Researcher: The target is a DUF6966 domain-containing protein from Flavobacteriaceae, possibly just one domain of it.

Target sequence: MKQILQDILEILKTVGERQWIPVFENFILGMEISKSKELKKNIRMIYGGVGSFNDLVLYQNGQLCHKENTMLDELRRKLFKRITE

Starting nanobody: QVQLQESGGGLVQAGGSLRLSCKASGILARFNRVTWYRQAPGKERELVALILRSGRTATVDSVKGRFTISRDNVQNTVYLEMNNLKPEDTAVYYCNADDFLEGEEYWGQGTQVTVSS

Modelled complex:
Amino acid sequence: MKQILQDILEILKTVGERQWIPVFENFILGMEISKSKELKKNIRMIYGGVGSFNDLVLYQNGQLCHKENTMLDELRRKLFKRITE
Amino acid sequence: QVQLQESGGGLVQAGGSLRLSCKASGILARFNRVTWYRQAPGKERELVALILRSGRTATVDSVKGRFTISRDNVQNTVYLEMNNLKPEDTAVYYCNADDFLEGEEYWGQGTQVTVSS
Repeated sequence: MKQILQDILEILKTVGERQWIPVFENFILGMEISKSKELKKNIRMIYGGVGSFNDLVLYQNGQLCHKENTMLDELRRKLFKRITE
Repeated sequence: QVQLQESGGGLVQAGGSLRLSCKASGILARFNRVTWYRQAPGKERELVALILRSGRTATVDSVKGRFTISRDNVQNTVYLEMNNLKPEDTAVYYCNADDFLEGEEYWGQGTQVTVSS
């Protein structure tokens, strides 16, 4: 789970997605200080309706990122599987 | 299980138009996103356009203004309207639906688009 969160954070930093960077920084800190069940519950809350993490589309310099969006889609699915196991 | 079926590909002259369809065997509205990818011979698969559950769309710059993605939730179909086609648009076009609540993604088998000069 920690590696998935770190990989997501790196993508967010690479494209400059300012809204979501601190969210994932906090999840990574939570790996050190929170119970696994509590952290998984907090992560699960970002998956949802309009404006959620699942709606996130990555742009860099006003252009749609094709590699980063594809990588994020895979990581987003992997993270959800890990938090619902 | 959801199955995706692409159709509408074919051979077209440069400057022409095609409309691709991606029909789902289940309720399409539940997917967070449906994405069109394409893969030209000897190249990696690349994202072309996507549509979110909200109806928001995005397209890559190389096709912006020429390609339009849309969805019909009654017919469970996502479309890719392709106009002013160029030889570099020649590829197999794939439809992908992301069902993140199941940790699943679904792919169609692809449809060939060939643009002659």

Where is the site?

Modeller: It is largely helical, including target N54, D55, D73, R76, R77 and F80, with loop residues such as Y47 and V57. Numbering runs sequentially along each chain. All structures and binding effects here are computed, not measured.

Researcher: What about L to T at position 52, in CDR2? The leucine rests against target D55 and V57.

Modeller: That is predicted to strengthen binding and becomes the working design. T52 hydrogen-bonds to target D55, and binder R56 settles against target V57. A hydroxyl probably suits the carboxylate better than a hydrocarbon does.

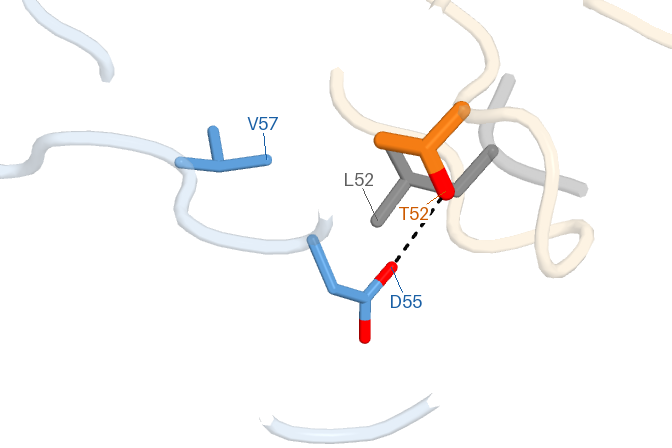
L to T at 52 near target D55 and V57, with the old side chain gray, the new orange and target residues blue. Here and below, any dashes link polar atoms that lie close in one sampled model; a bond that most other predictions lack is treated as absent in the text.

Researcher: And T to V at position 52, replacing the hydrogen-bond partner of target D55?

Modeller: Predicted binding weakens. Valine merely touches D55, and binder R56 leaves target V57. Since valine and threonine are similar in shape, the hydroxyl seems to be what counts.

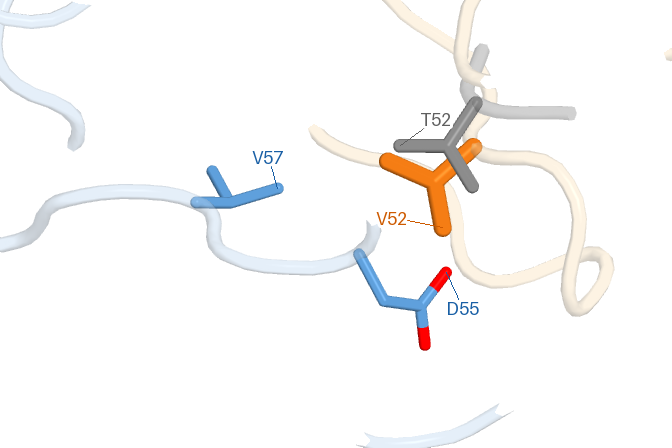
T to V at 52, with target D55 and V57.

Researcher: Binder R33, in CDR1, forms a salt bridge with target D73 and hydrogen bonds to the backbone of target N54 and L56, though it lies near the like-charged R76. What does R to Y at position 33 do?

Modeller: It is predicted to weaken binding. The nanobody docks differently, with tyrosine against target K67 and E68. Arginine's polar contacts may anchor the original orientation.

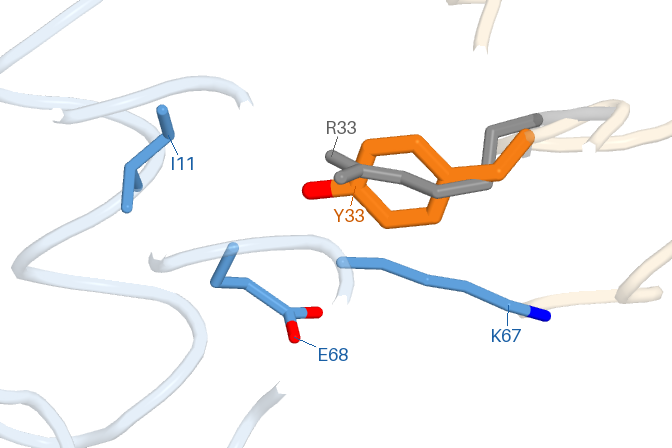
R to Y at 33, the old binder laid onto the new pose, with target I11, K67 and E68.

Researcher: In CDR3, D98 pairs with target R77 but sits close to the negative D73. How does D to V at position 98 fare?

Modeller: Binding is expected to weaken, and the variant's placement is uncertain. Valine removes the repulsion but presumably leaves R77 short of a polar partner.

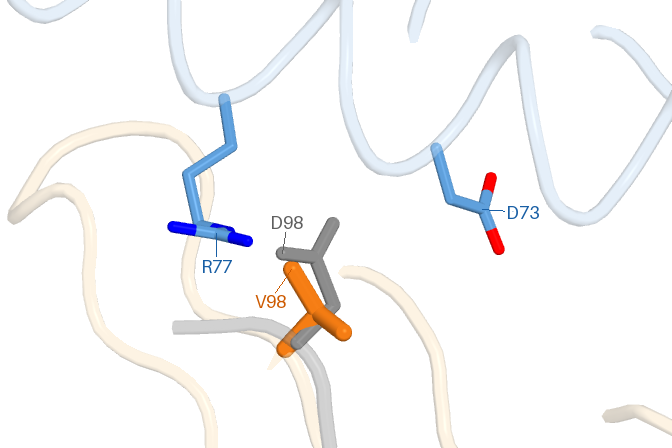
D to V at 98, with target D73 and R77.

Researcher: What of S to F at position 54? This CDR2 serine touches target V50 and hydrogen-bonds to target D55.

Modeller: Predicted binding is about unchanged, so serine stays. The ring lies against target G49, V50, N54 and D55, and binder R56 gains a salt bridge to D55. These gains may just offset the lost hydrogen bond.

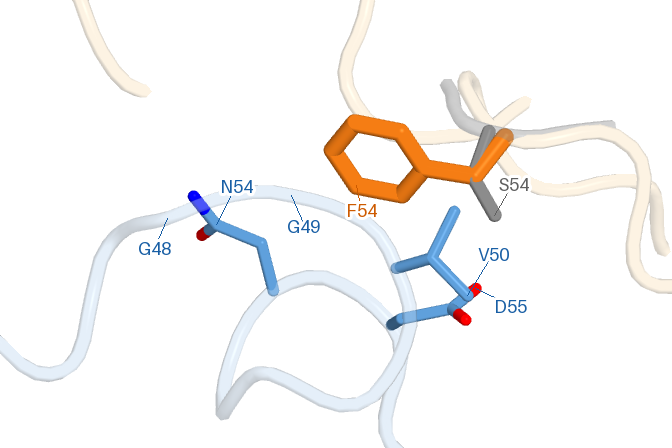
S to F at 54, with target G48, G49, V50, N54 and D55.

Researcher: Suppose we take R to K at position 33, where arginine holds target D73 and the nearby backbone?

Modeller: The mutation is predicted to weaken binding. Lysine keeps the salt bridge and remains near target R76, but the backbone hydrogen bonds disappear, as does binder R56's to target D55. Charge alone seems insufficient: arginine's branched tip can reach several acceptors at once.

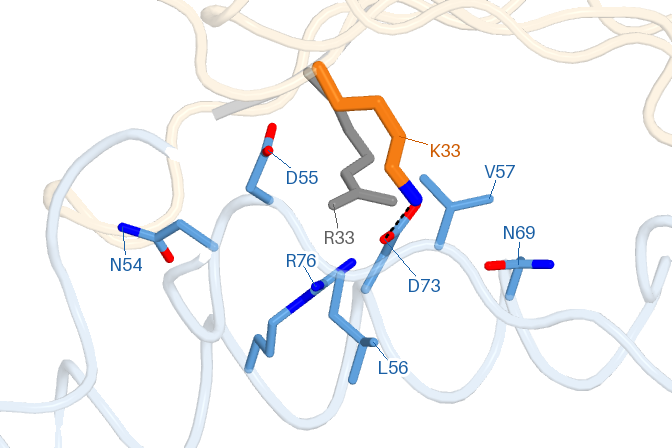
R to K at 33, with target N54, D55, L56, V57, D73 and R76.

Researcher: How about T to K at position 52, where threonine bonds to target D55?

Modeller: It is predicted to weaken binding sharply, and no reliable pose emerges. Despite its complementary charge, lysine may be too long here.

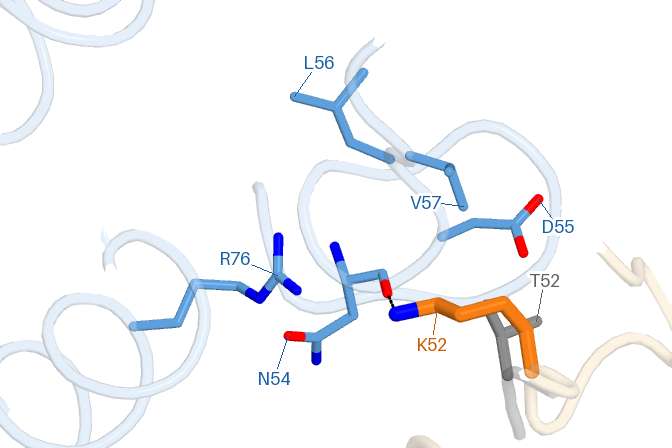
T to K at 52, with target N54, D55, L56, V57 and R76.

Researcher: And R to F at position 33, replacing the link to target D73 and the N54 and L56 backbone?

Modeller: Predicted binding is much weaker, with no dependable docking. Phenylalanine offers neither charge nor hydrogen-bond donors, which probably leaves those groups unsatisfied.

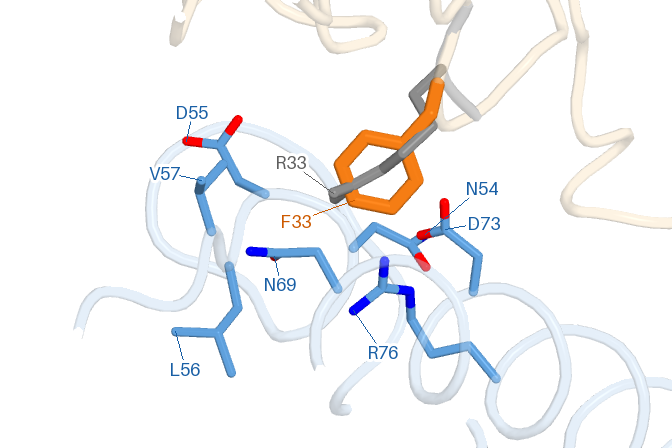
R to F at 33, laid onto the earlier pose, with target N54, D55, L56, V57, D73 and R76.

Researcher: What happens with D to F at position 98, beside target D73 and R77?

Modeller: That is expected to weaken binding greatly, and the model cannot place the binder with confidence. A bulky nonpolar ring likely fits poorly among these charges.

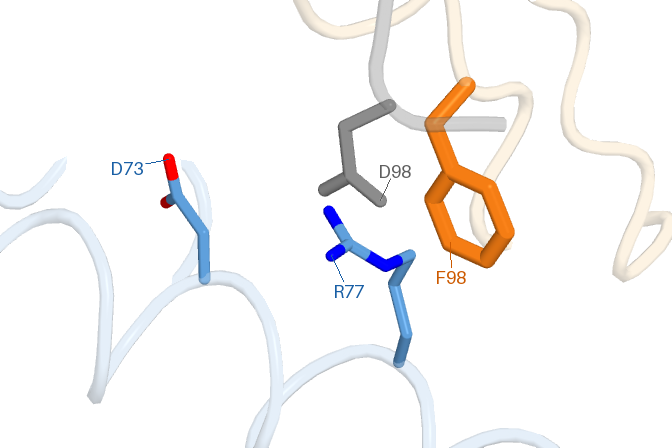
D to F at 98, with target D73 and R77.

Researcher: And D to E at position 98, where aspartate bridges to target R77?

Modeller: Binding is predicted to weaken, with the pose in doubt. Glutamate keeps the negative charge unfavorable to target D73, and its extra length may spoil the pairing with R77.

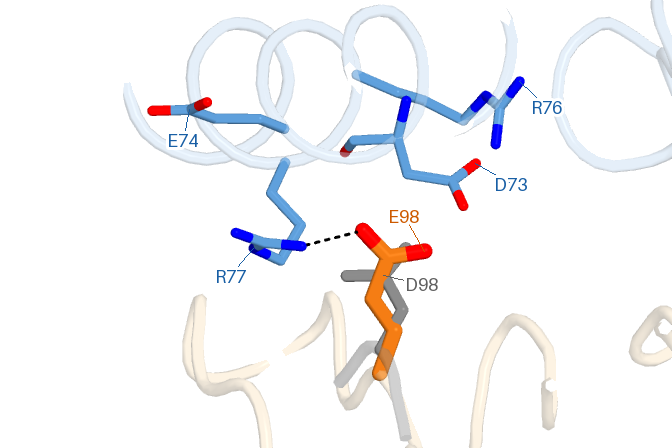
D to E at 98, with target D73, E74, R76 and R77.

Researcher: Binder T35, in CDR1, only grazes target D73. What does T to V at position 35 do?

Modeller: It is predicted to weaken binding severely, leaving no trustworthy pose. So light a contact doesn't explain this, though the hydroxyl might support the binder's local structure.

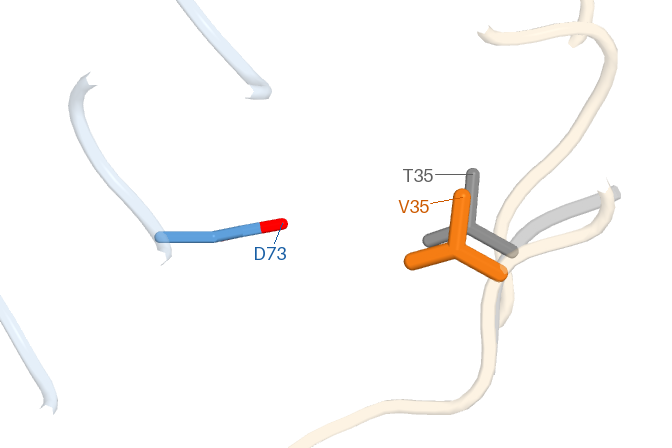
T to V at 35, with target D73.

Researcher: What about N to D at position 32, a CDR1 residue resting on target N54?

Modeller: Predicted binding hardly moves, and asparagine stays. Aspartate adds a hydrogen bond to N54. Binder F100 shifts from target F80 toward D73 and R76, and binder L101 reaches target Y47, all without evident benefit.

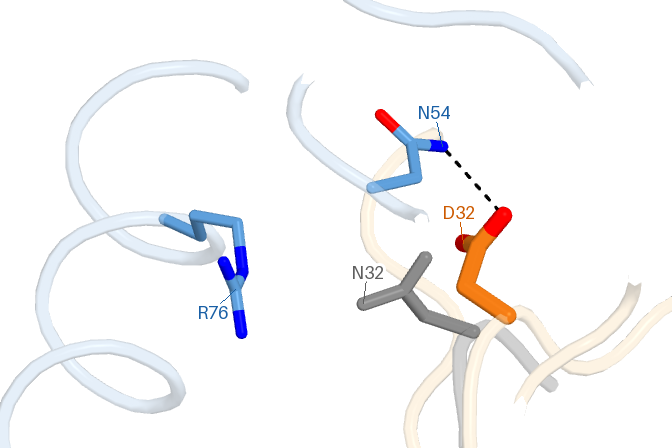
N to D at 32, with target N54 and R76.

Researcher: And T to Y at position 59, where CDR2 brushes target L64?

Modeller: No real change in binding is predicted, so threonine remains. Tyrosine also only skims L64, suggesting a peripheral position.

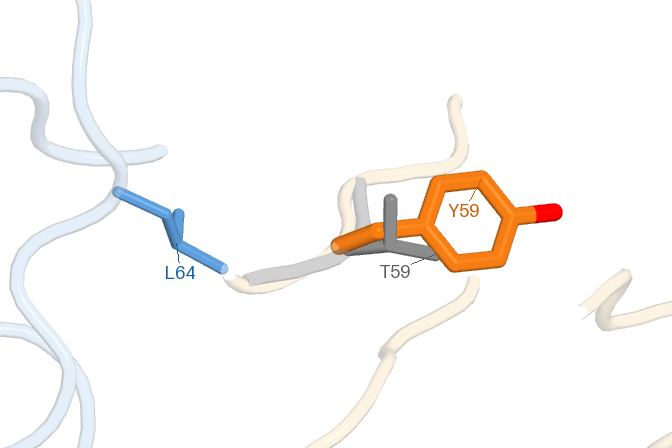
T to Y at 59, with target L64.

Researcher: How does D to N at position 98 fare, given aspartate's salt bridge to target R77 and closeness to D73?

Modeller: It is predicted to strengthen binding and joins the working design. N98 hydrogen-bonds to R77. Binder F100 moves from target F80 to D73 and R76, and binder L101 gains target Y47. Those shifts also accompany the neutral mutation at 32, so the likelier cause is shedding the repulsion from D73 while keeping a short polar partner for R77.

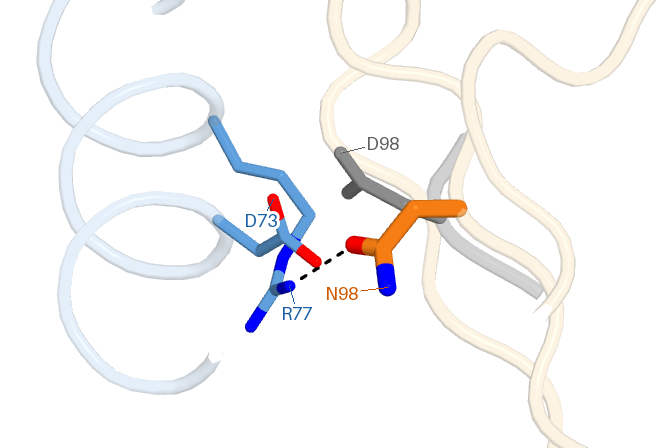
D to N at 98, with target D73 and R77.

Researcher: Binder L101, in CDR3, now lies against target Y47 and F80. What about L to N at position 101?

Modeller: Predicted binding strengthens, and the working design takes this mutation too. N101 hydrogen-bonds to target N54 and the backbone of target Y47, while binder N32 makes contact with N54. The amide apparently satisfies polar groups that leucine cannot, outweighing the lost hydrophobic packing.

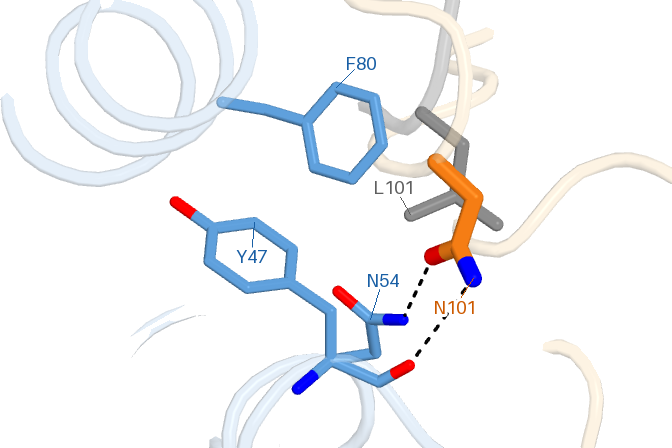
L to N at 101, with target Y47, N54 and F80.

Researcher: And T to I at position 57, a CDR2 residue just within reach of target Y59?

Modeller: Binding is expected to stay about level, so it is not adopted. Isoleucine's contact is equally faint. A backbone hydrogen bond appears between binder G103 and target K81, without clear effect.

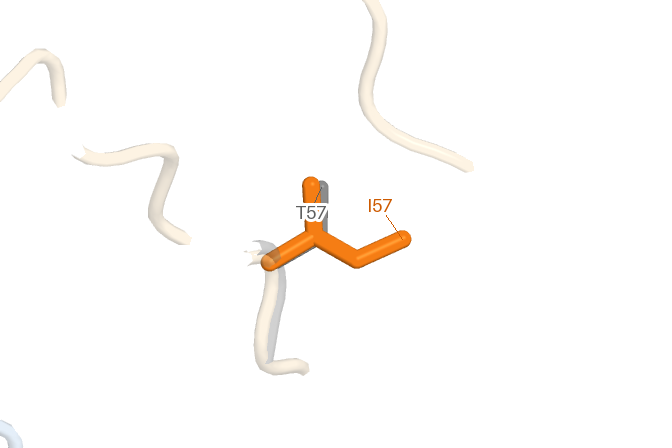
T to I at 57, with no target residue close enough to draw.

Researcher: What does T to K at position 52 do in the present working design, where threonine still bonds to target D55?

Modeller: It is predicted to weaken binding, less drastically than before. Lysine forms a salt bridge with D55, bonds to its backbone and touches target V57. However, binder S54 loses target D55, R56 loses V57, and F100 loses Y47. The long side chain seems to gain contacts at its neighbors' expense.

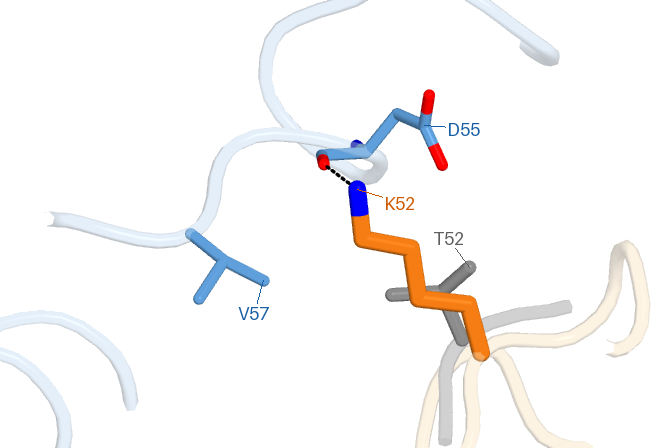
T to K at 52, with target D55 and V57.

Researcher: Binder F100, in CDR3, contacts target Y47, N54, D73, R76 and R77. How about F to I at position 100?

Modeller: Weaker binding is predicted. Isoleucine reaches target F80 but gives up N54 and D73, and binder N32 and N101 also lose their contacts with N54. The broad ring probably fills this space better and steadies its neighbors.

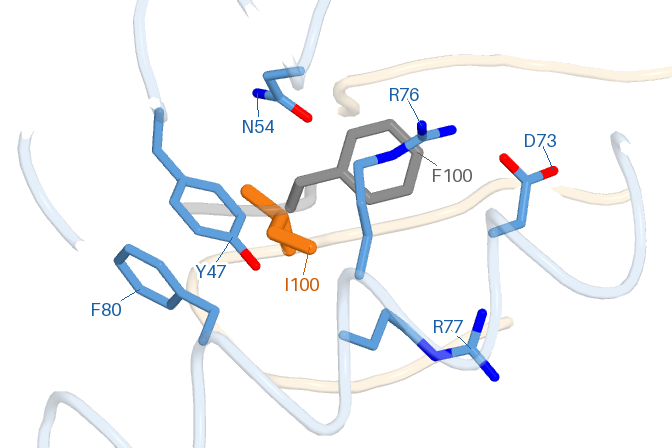
F to I at 100, with target Y47, N54, D73, R76, R77 and F80.

Researcher: And R to T at position 56, where the CDR2 arginine leans on target V57?

Modeller: Predicted binding is essentially the same, and arginine stays. Threonine makes no lasting target contact, while binder S54 picks up target V50. The arginine's contact appears dispensable.

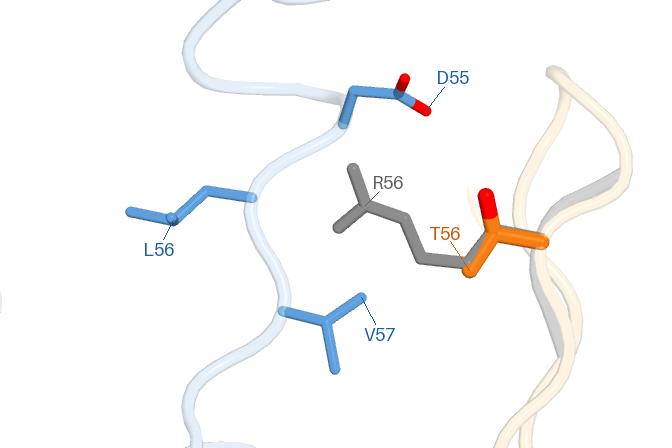
R to T at 56, with target D55, L56 and V57.

Researcher: Which design comes out best overall?

Modeller: The one carrying T52, N98 and N101. It is predicted to bind far more strongly than the starting nanobody, with moderate confidence in its interface.

Final sequence: QVQLQESGGGLVQAGGSLRLSCKASGILARFNRVTWYRQAPGKERELVALITRSGRTATVDSVKGRFTISRDNVQNTVYLEMNNLKPEDTAVYYCNANDFNEGEEYWGQGTQVTVSS

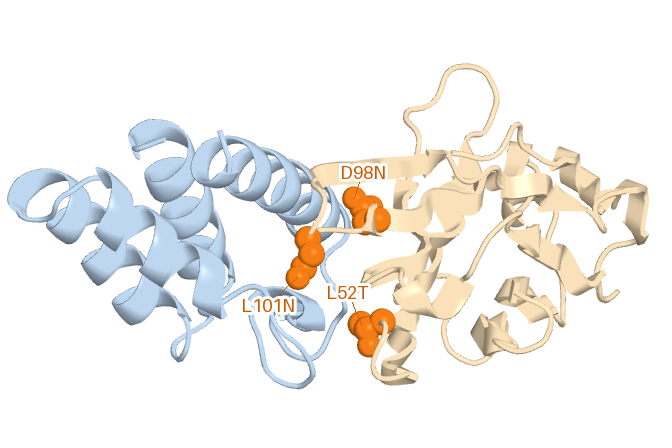
The final complex, target pale blue and binder pale orange, with side chains that differ from the start as orange spheres.

Researcher: What does this target want from a binder?

Modeller: The predictions favor well-fitted polar side chains around one aromatic ring. Binder position 33 needs arginine for target D73 and the L56 backbone, 52 a small hydroxyl for target D55, and 98 a short neutral amide for target R77. Phenylalanine at 100 spans target Y47 to R77, while asparagine at 101 bonds to target Y47 and N54. Framework Y37 on target T70 and CDR3 E105 on target R77 also contribute contacts, though neither is varied.

The tested mutations at binder positions 32, 54, 56, 57 and 59 matter little. The predictions argue against replacing binder R33, T35 or F100, against lysine or hydrophobic residues at 52, and against acidic or nonpolar residues at 98.